# Side-chain preferences of a minibinder against a spore coat protein U domain

The binder covered a surface of strands and adjoining loops on a spore coat protein U domain-containing protein from Sphingomonadales. This surface mixed prolines and other nonpolar residues with serines, threonines and accessible backbone groups, and the starting design met it with its first helix and third strand.

Target sequence: MADDKADLSIKGNIALACTVSPDERDVTVDLNLTTEQTAGSLTYRCNGANGFTRTIVSDNSGRLNNAAGANRGFVPYTVTHSGGSGIAIGTPVSLATAFTNSLASSAAFVNGQTGQLRLILAKPASATDANPLFAGDYTDVIRVSITAN

Starting binder sequence: SRYPFLRDDDLVKNVRLLEEYRDGDELVLIIQAEPVDPGEFPYAMWAYNMRIMDALGDKVKIQSSYADGKLRYEVRIPLRR

Predicted starting complex, target first:
Amino acid sequence: MADDKADLSIKGNIALACTVSPDERDVTVDLNLTTEQTAGSLTYRCNGANGFTRTIVSDNSGRLNNAAGANRGFVPYTVTHSGGSGIAIGTPVSLATAFTNSLASSAAFVNGQTGQLRLILAKPASATDANPLFAGDYTDVIRVSITAN
Amino acid sequence: SRYPFLRDDDLVKNVRLLEEYRDGDELVLIIQAEPVDPGEFPYAMWAYNMRIMDALGDKVKIQSSYADGKLRYEVRIPLRR
């Protein structure tokens, strides 16, 4: 007695991979502009099926600090973000504390979604003892991450 | 029961607590305010965020936005056992 049929169980895998990639790591902004300025273009790729969480954190708590120290001057800012598929941040948000939001999975994120992170600066009109606005470089680092749910 | 940041000051006006509720192990405050100077909203938004954090400690989670002339803050305060 022989079987006249055979069953082959076939399996393959696609590994989970989620990334956020900037187009440039170093961006220069104009401290005298009060309008939106680009802080970079970010490309989000994620093949997770159950959505993912974006977290945006500023090393200097939502301000550009004088490189010699915040007591020598600082310039606070807010951010917006362009892009489709839910990556937009359409109204200004502060990075004084971490910003976190959920994004839904889609083929667009598997292929990559690109948008611009933008700053709106609030350079004070006058220097004070608490914020003297001394000469020098004013810097921050914005760290953007995604985690599959 | 009174929070020092739920009043007008040199940065914000028309400060209102819209909601206060418990969500799991967090107390949630929803605060609406307006910048005293709308032309300098990014500074007011940043500075008021820092005042909330200074009052409640660095374990608080704060998210903010500015739309239609109004600042909105969602503040999540961890509850202790």

All structures and effects on binding described here were predicted by a model, not measured in a laboratory. Each candidate in the series was ranked against the parent sequence, meaning the best design up to that point. Edited positions always belong to the binder.

## S64R

S64, in the third strand, hydrogen-bonded to the backbone of target S94. With S64R, the candidate was predicted to be a far worse binder. It could not be placed reliably on the target, perhaps because the long, charged arginine did not fit where serine had approached the backbone.

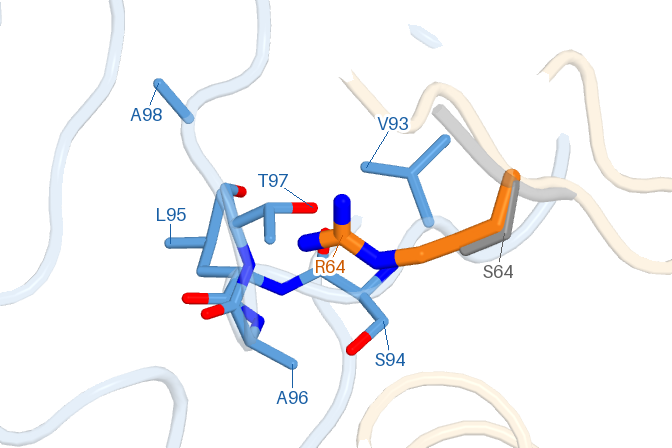
S64R laid onto the parent's pose, with the old side chain in gray, the new one in orange and target V93, S94, L95, A96, T97 and A98 in blue. These views use one predicted model apiece and draw its polar contacts as dashes; the text follows the consensus of the predictions, so the two can differ.

## Q63W

The neighboring Q63 rested against target F99 and T100 and hydrogen-bonded to the T100 backbone. The computed effect of Q63W was unfavorable for binding. No dependable bound arrangement emerged, suggesting that a bulky indole was a poor substitute for the flexible amide.

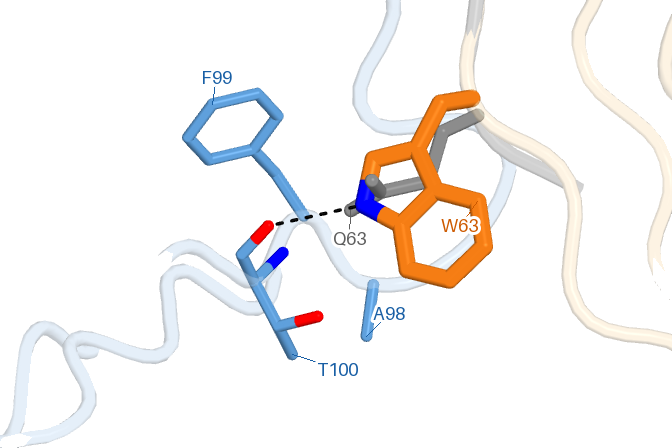
Q63W beside target A98, F99 and T100.

## P42I

P42, in the first helix, contacted target A122. Following P42I, predicted affinity stayed near that of the parent sequence, which was retained. Isoleucine reached target P76, Y77, T78, I120 and A122, but binder F41 lost target I120 and binder Y43 lost target P76, so gains and losses may have cancelled.

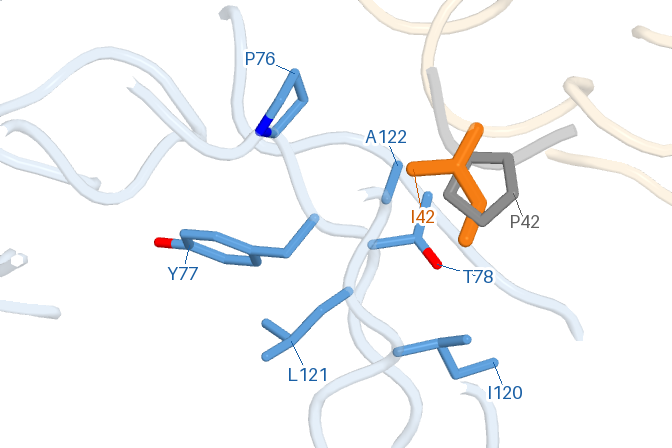
P42I among target P76, Y77, T78, I120, L121 and A122.

## S64H

S64H put an imidazole ring in place of the serine bonded to the backbone of target S94. The model's verdict was a severely impaired binder. The complex was too uncertain for contacts to be assigned, and a rigid ring may have been hard to accommodate so near the target chain.

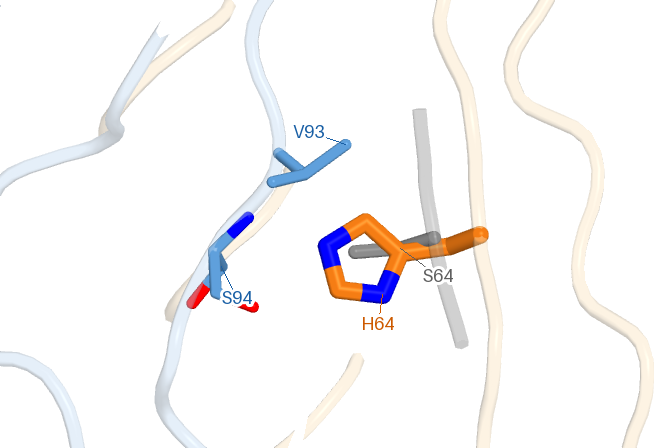
S64H beside target V93 and S94.

## M45T/W46F/N49V

In the helix, M45 contacted target T78, V93 and S94. W46 hydrogen-bonded to the backbone of target S61 and lay against G62, R63, F74, P76 and A96, while binder N49 met target A96 and bonded to T97. When all three were replaced, predicted binding worsened. No reliable pose remained. Phenylalanine lacks tryptophan's hydrogen-bond donor, and β-branched threonine and valine suit helices poorly, so any of the edits could have contributed.

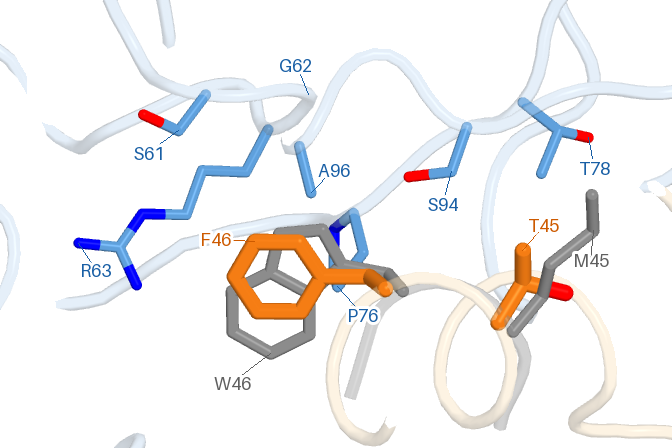
W46F and M45T with target S61, G62, R63, P76, T78, S94 and A96.

## Y43T/S64F/S65L

Helix residue Y43 touched target P76. In the strand, S64 bonded to target S94, and S65 grazed target T91, P92 and V93. Computed affinity fell sharply with Y43T/S64F/S65L. The model found no convincing placement. Crowding at position 64 would agree with the arginine and histidine results, although the edits were not separated.

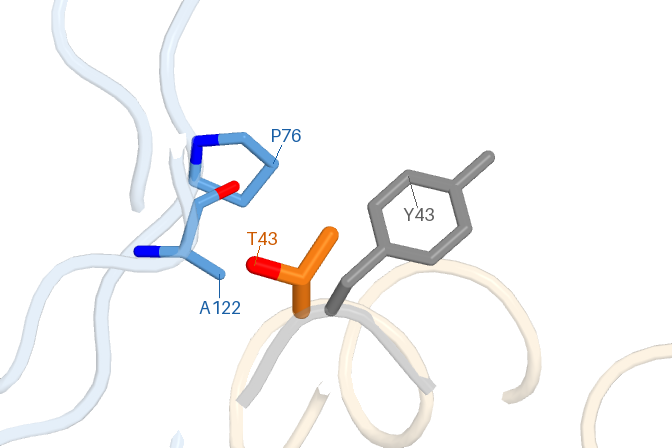
Y43T laid onto the parent's pose near target P76 and A122.

## S64N

S64N exchanged the hydroxyl side chain facing the backbone of target S94 for a short amide. This candidate was predicted to be a far better binder and became the parent sequence. Asparagine kept the hydrogen bond and also packed against S94. Elsewhere, binder F41 gained target T78 and binder P42 gained target Y77 and T78, while binder M45, N49 and Q63 lost interactions with target T78, T97 and F99, respectively. Asparagine plausibly filled a space that serine left open and that larger residues overfilled.

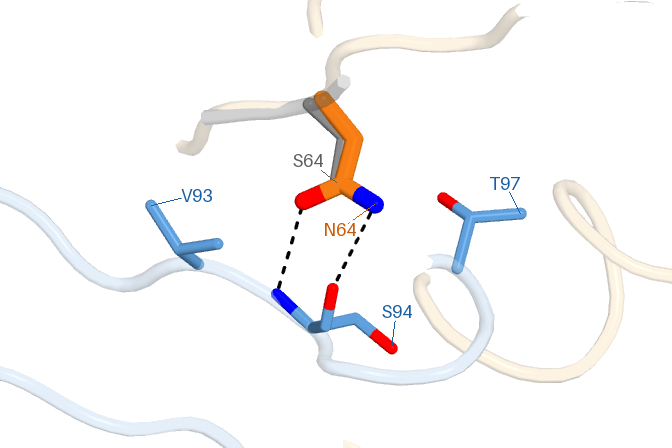
S64N beside target V93, S94 and T97.

## Q63I

In the new parent sequence, Q63 only brushed target F99 and T100. Q63I had an unfavorable effect on predicted binding. Isoleucine made no persistent contact with the target. Together with the tryptophan result, this suggested a preference for a flexible polar residue, though such faint contacts explained little.

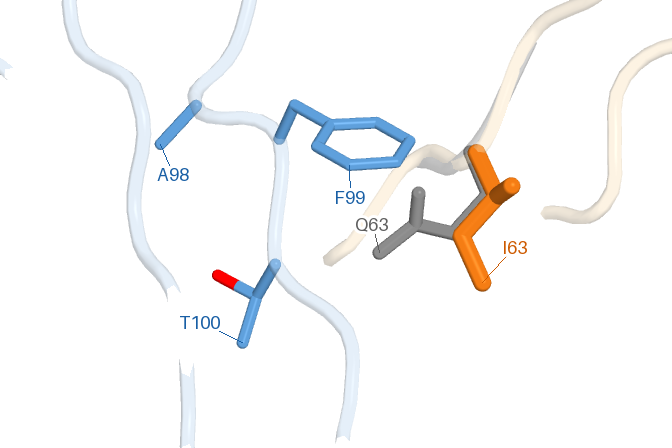
Q63I near target A98, F99 and T100.

## F41Y

F41, early in the helix, lay against target T78, P92 and I120. After F41Y, modelled affinity decreased relative to the parent sequence. Tyrosine kept only P92, and binder P42 lost target Y77, T78 and I120. The added hydroxyl probably suited this largely nonpolar patch poorly and unsettled the adjacent packing.

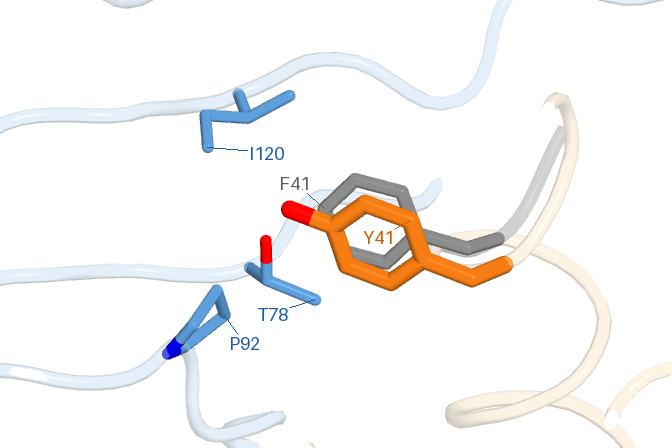
F41Y with target T78, P92 and I120.

## E40N

E40, in the loop before the helix, made marginal contact with target A125. The E40N candidate was judged an improved binder in the prediction and was carried forward. Asparagine contacted target A122 and K123 and hydrogen-bonded to the K123 backbone. Binder D37 gained a salt bridge to that lysine, and binder Y43 reached target A122. A shorter, neutral side chain able to donate a hydrogen bond may have let the loops settle closer together.

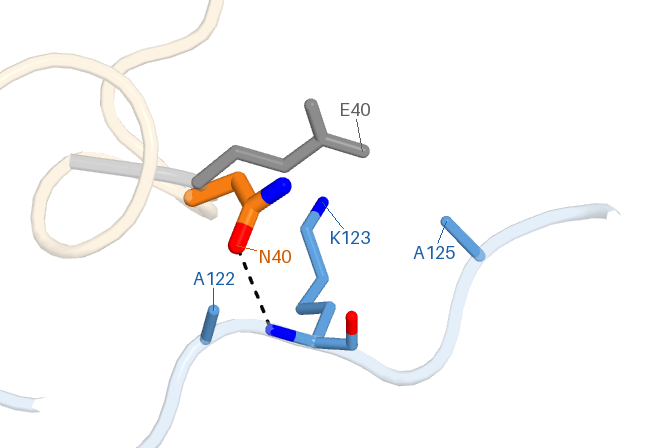
E40N near target A122, K123 and A125.

## G39D/P42A/M53K

Loop residue G39 skimmed target K123. In the helix, P42 now contacted target Y77, T78, I120, L121 and A122, and M53 met target T97. Under G39D/P42A/M53K, predicted binding held, and the parent sequence stayed. Aspartate remained at the fringe of K123, alanine kept only A122, and lysine grazed target A96 and T97. Binder N40 lost target A122, but a bond from binder N49 to target T97 and contact between binder M50 and target A96 may have compensated.

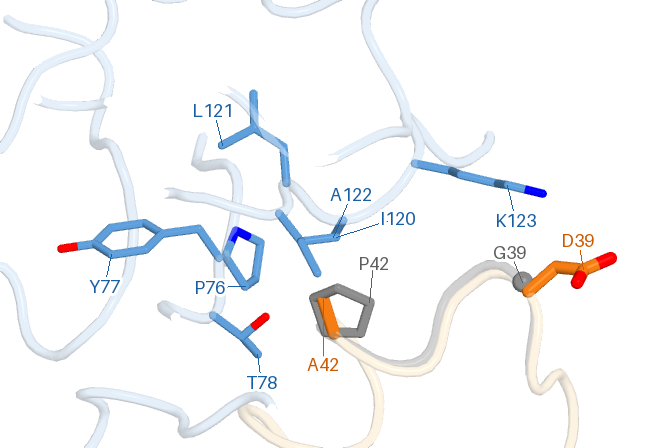
P42A and G39D with target P76, Y77, T78, I120, L121, A122 and K123.

## M45L/Y48F/M53K

Along the helix, M45 touched target V93 and S94, Y48 had no lasting partner on the target, and M53 touched target T97. Computed affinity improved with M45L/Y48F/M53K, and all three edits entered the parent sequence. Leucine preserved the contacts of M45, phenylalanine stayed off the target, and lysine hydrogen-bonded to the backbone of target A96. Binder Y43 gained a bond to target N131 and binder M50 met target A96, while binder N40 lost target A122. The new bonds or a steadier helix may have helped, but no single edit could be credited.

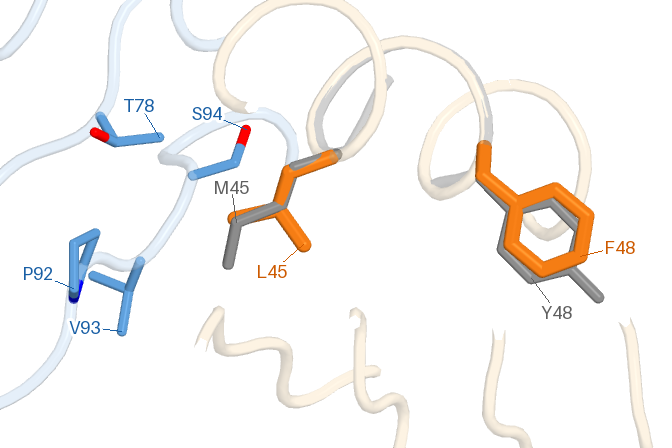
M45L and Y48F with target T78, P92, V93 and S94.

## G39D/P42A/Y43L

G39 lay at the edge of target K123, and P42 spanned target Y77, T78 and I120 through A122. Binder Y43 contacted target F74, P76 and A122 and bonded to N131. G39D/P42A/Y43L was predicted to be a roughly neutral change and was not kept. Aspartate hardly engaged K123, alanine retained only A122, and leucine only P76. The contacts did not explain why these losses cost so little.

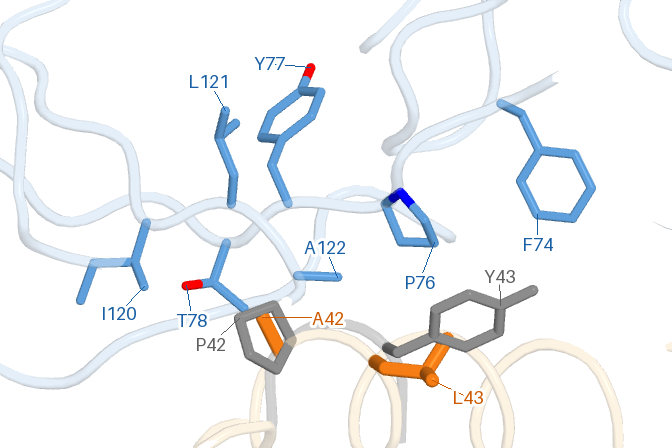
P42A and Y43L with target F74, P76, Y77, T78, I120, L121 and A122.

## G39Q

G39Q added an amide side chain where glycine had scarcely reached target K123. Its modelled effect was neutral for binding, leaving the parent sequence unchanged. Glutamine made the same glancing contact and probably remained mostly in solvent.

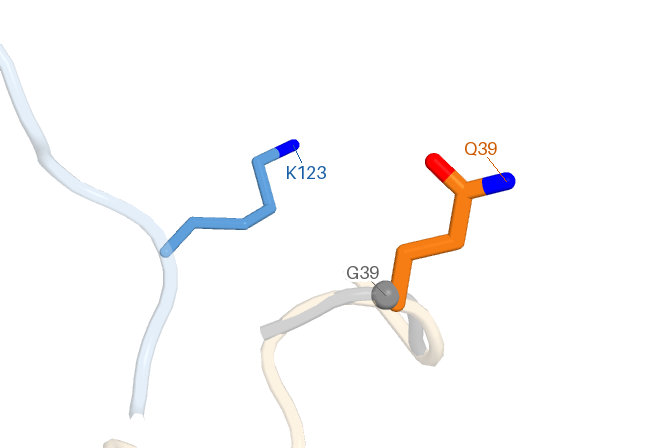
G39Q near target K123.

## N40F

N40 lay against target K123 and bonded to its backbone. Following N40F, expected affinity was maintained, and asparagine was kept. Phenylalanine covered target A122, K123 and P124, binder Y43 also reached P124, and binder N49 bonded to target T97. These gains apparently balanced the loss of the backbone bond, the binder D37 salt bridge, the binder P42 contact with target L121 and the binder Y43 bond to target N131.

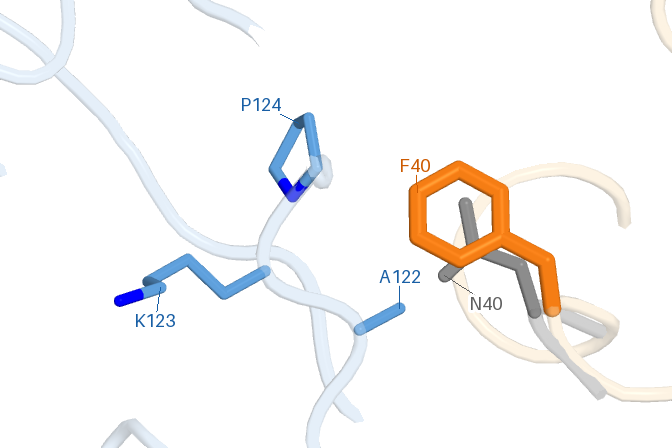
N40F beside target A122, K123 and P124.

## G39E/W46T/N49M

G39 bordered target K123, and N49 touched target A96. Binder W46 bonded to the backbone of target S61 amid G62, R63, F74, P76 and A96. The predicted verdict on G39E/W46T/N49M was a greatly impaired binder. Glutamate found no stable partner, threonine touched target P76 and bonded to S94, and methionine met target S94, A96 and T97. Losing the broad indole surface seemed the likeliest cause, although this candidate alone could not establish that.

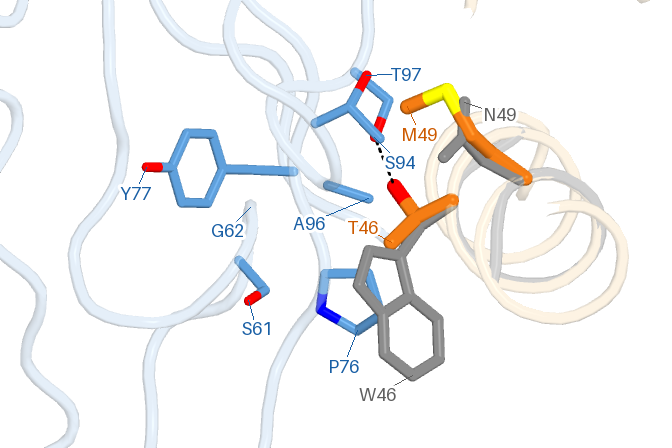
W46T and N49M with target S61, G62, P76, Y77, S94, A96 and T97.

## N49I

Helix residue N49 rested on target A96. With N49I, binding held in the prediction, and the edit was not adopted. Isoleucine contacted target A96 and T97 while binder M50 lost A96, suggesting an even exchange at a position that did not require an amide.

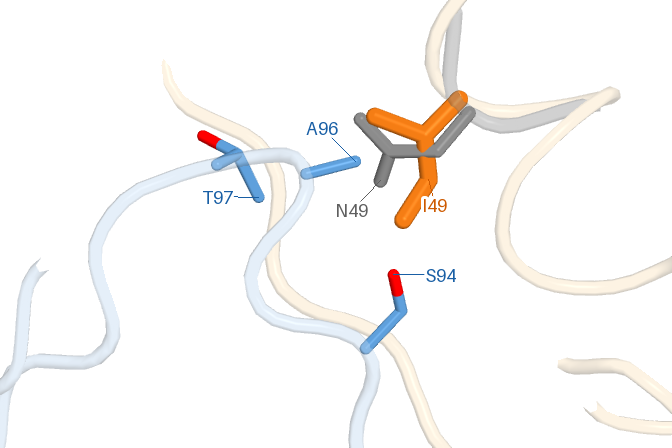
N49I near target S94, A96 and T97.

## G39E

G39, in slight contact with target K123, was next changed to glutamate alone. Computed affinity was maintained, as was the parent sequence. Glutamate formed a salt bridge with K123, perhaps too exposed to water to add much. This made G39E an unlikely sole cause of the decline with G39E/W46T/N49M.

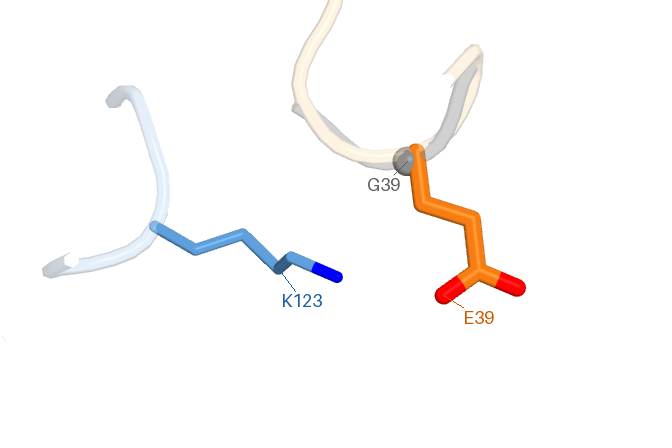
G39E beside target K123.

## Y66R

Y66, in the third strand, shared a backbone-to-backbone hydrogen bond with target P92. Y66R gave what was predicted to be a far worse binder. Arginine only skimmed target T91 and P92, and binder D37 and N40 lost their hold on target K123, although binder N49, M50 and Q63 gained contacts. Since arginine has the same backbone groups, the tyrosine ring may have served to position the strand.

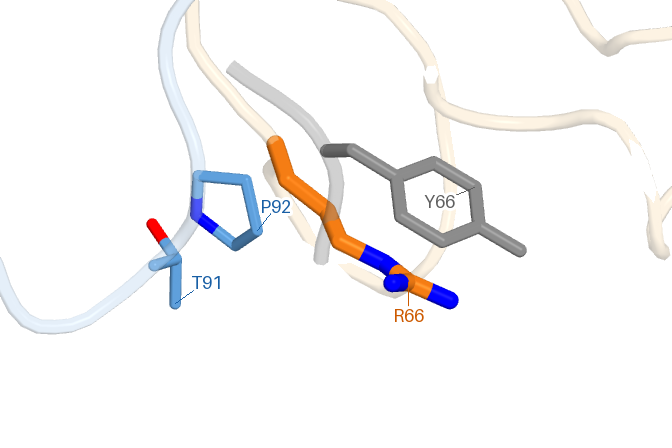
Y66R near target T91 and P92.

## The highest-ranked design

The best design carried E40N/M45L/Y48F/M53K/S64N. It ranked far above the start in predicted binding, and its interface was modelled with confidence.

Final binder sequence: SRYPFLRDDDLVKNVRLLEEYRDGDELVLIIQAEPVDPGNFPYALWAFNMRIKDALGDKVKIQNSYADGKLRYEVRIPLRR

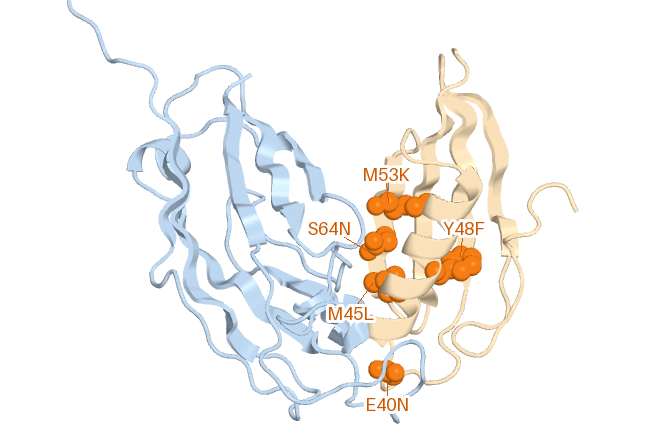
The final complex, with the target in pale blue, the binder in pale orange and side chains that differ from the start as orange spheres.

## What the target wanted from a binder

The predictions favored a helix anchored by nonpolar and aromatic side chains, beside a strand hydrogen-bonded to the target backbone. In the helix, this meant phenylalanine at 41 against target T78, P92 and I120, and probably tryptophan at 46, which was varied only alongside other edits. In the strand, it meant glutamine at 63, tyrosine at 66 and a compact asparagine at 64 facing target S94. Binder L45, F48 and K53 were favored as a group, and either asparagine or phenylalanine served at 40 near target K123.

Binder positions 39, 42, 43 and 49 tolerated some substitution, and extra contacts there did not reliably raise predicted affinity. The changes to avoid, according to the predictions, were bulky residues at 64, tryptophan or isoleucine at 63, an added hydroxyl at 41, arginine at 66 and combinations that removed the tryptophan at 46.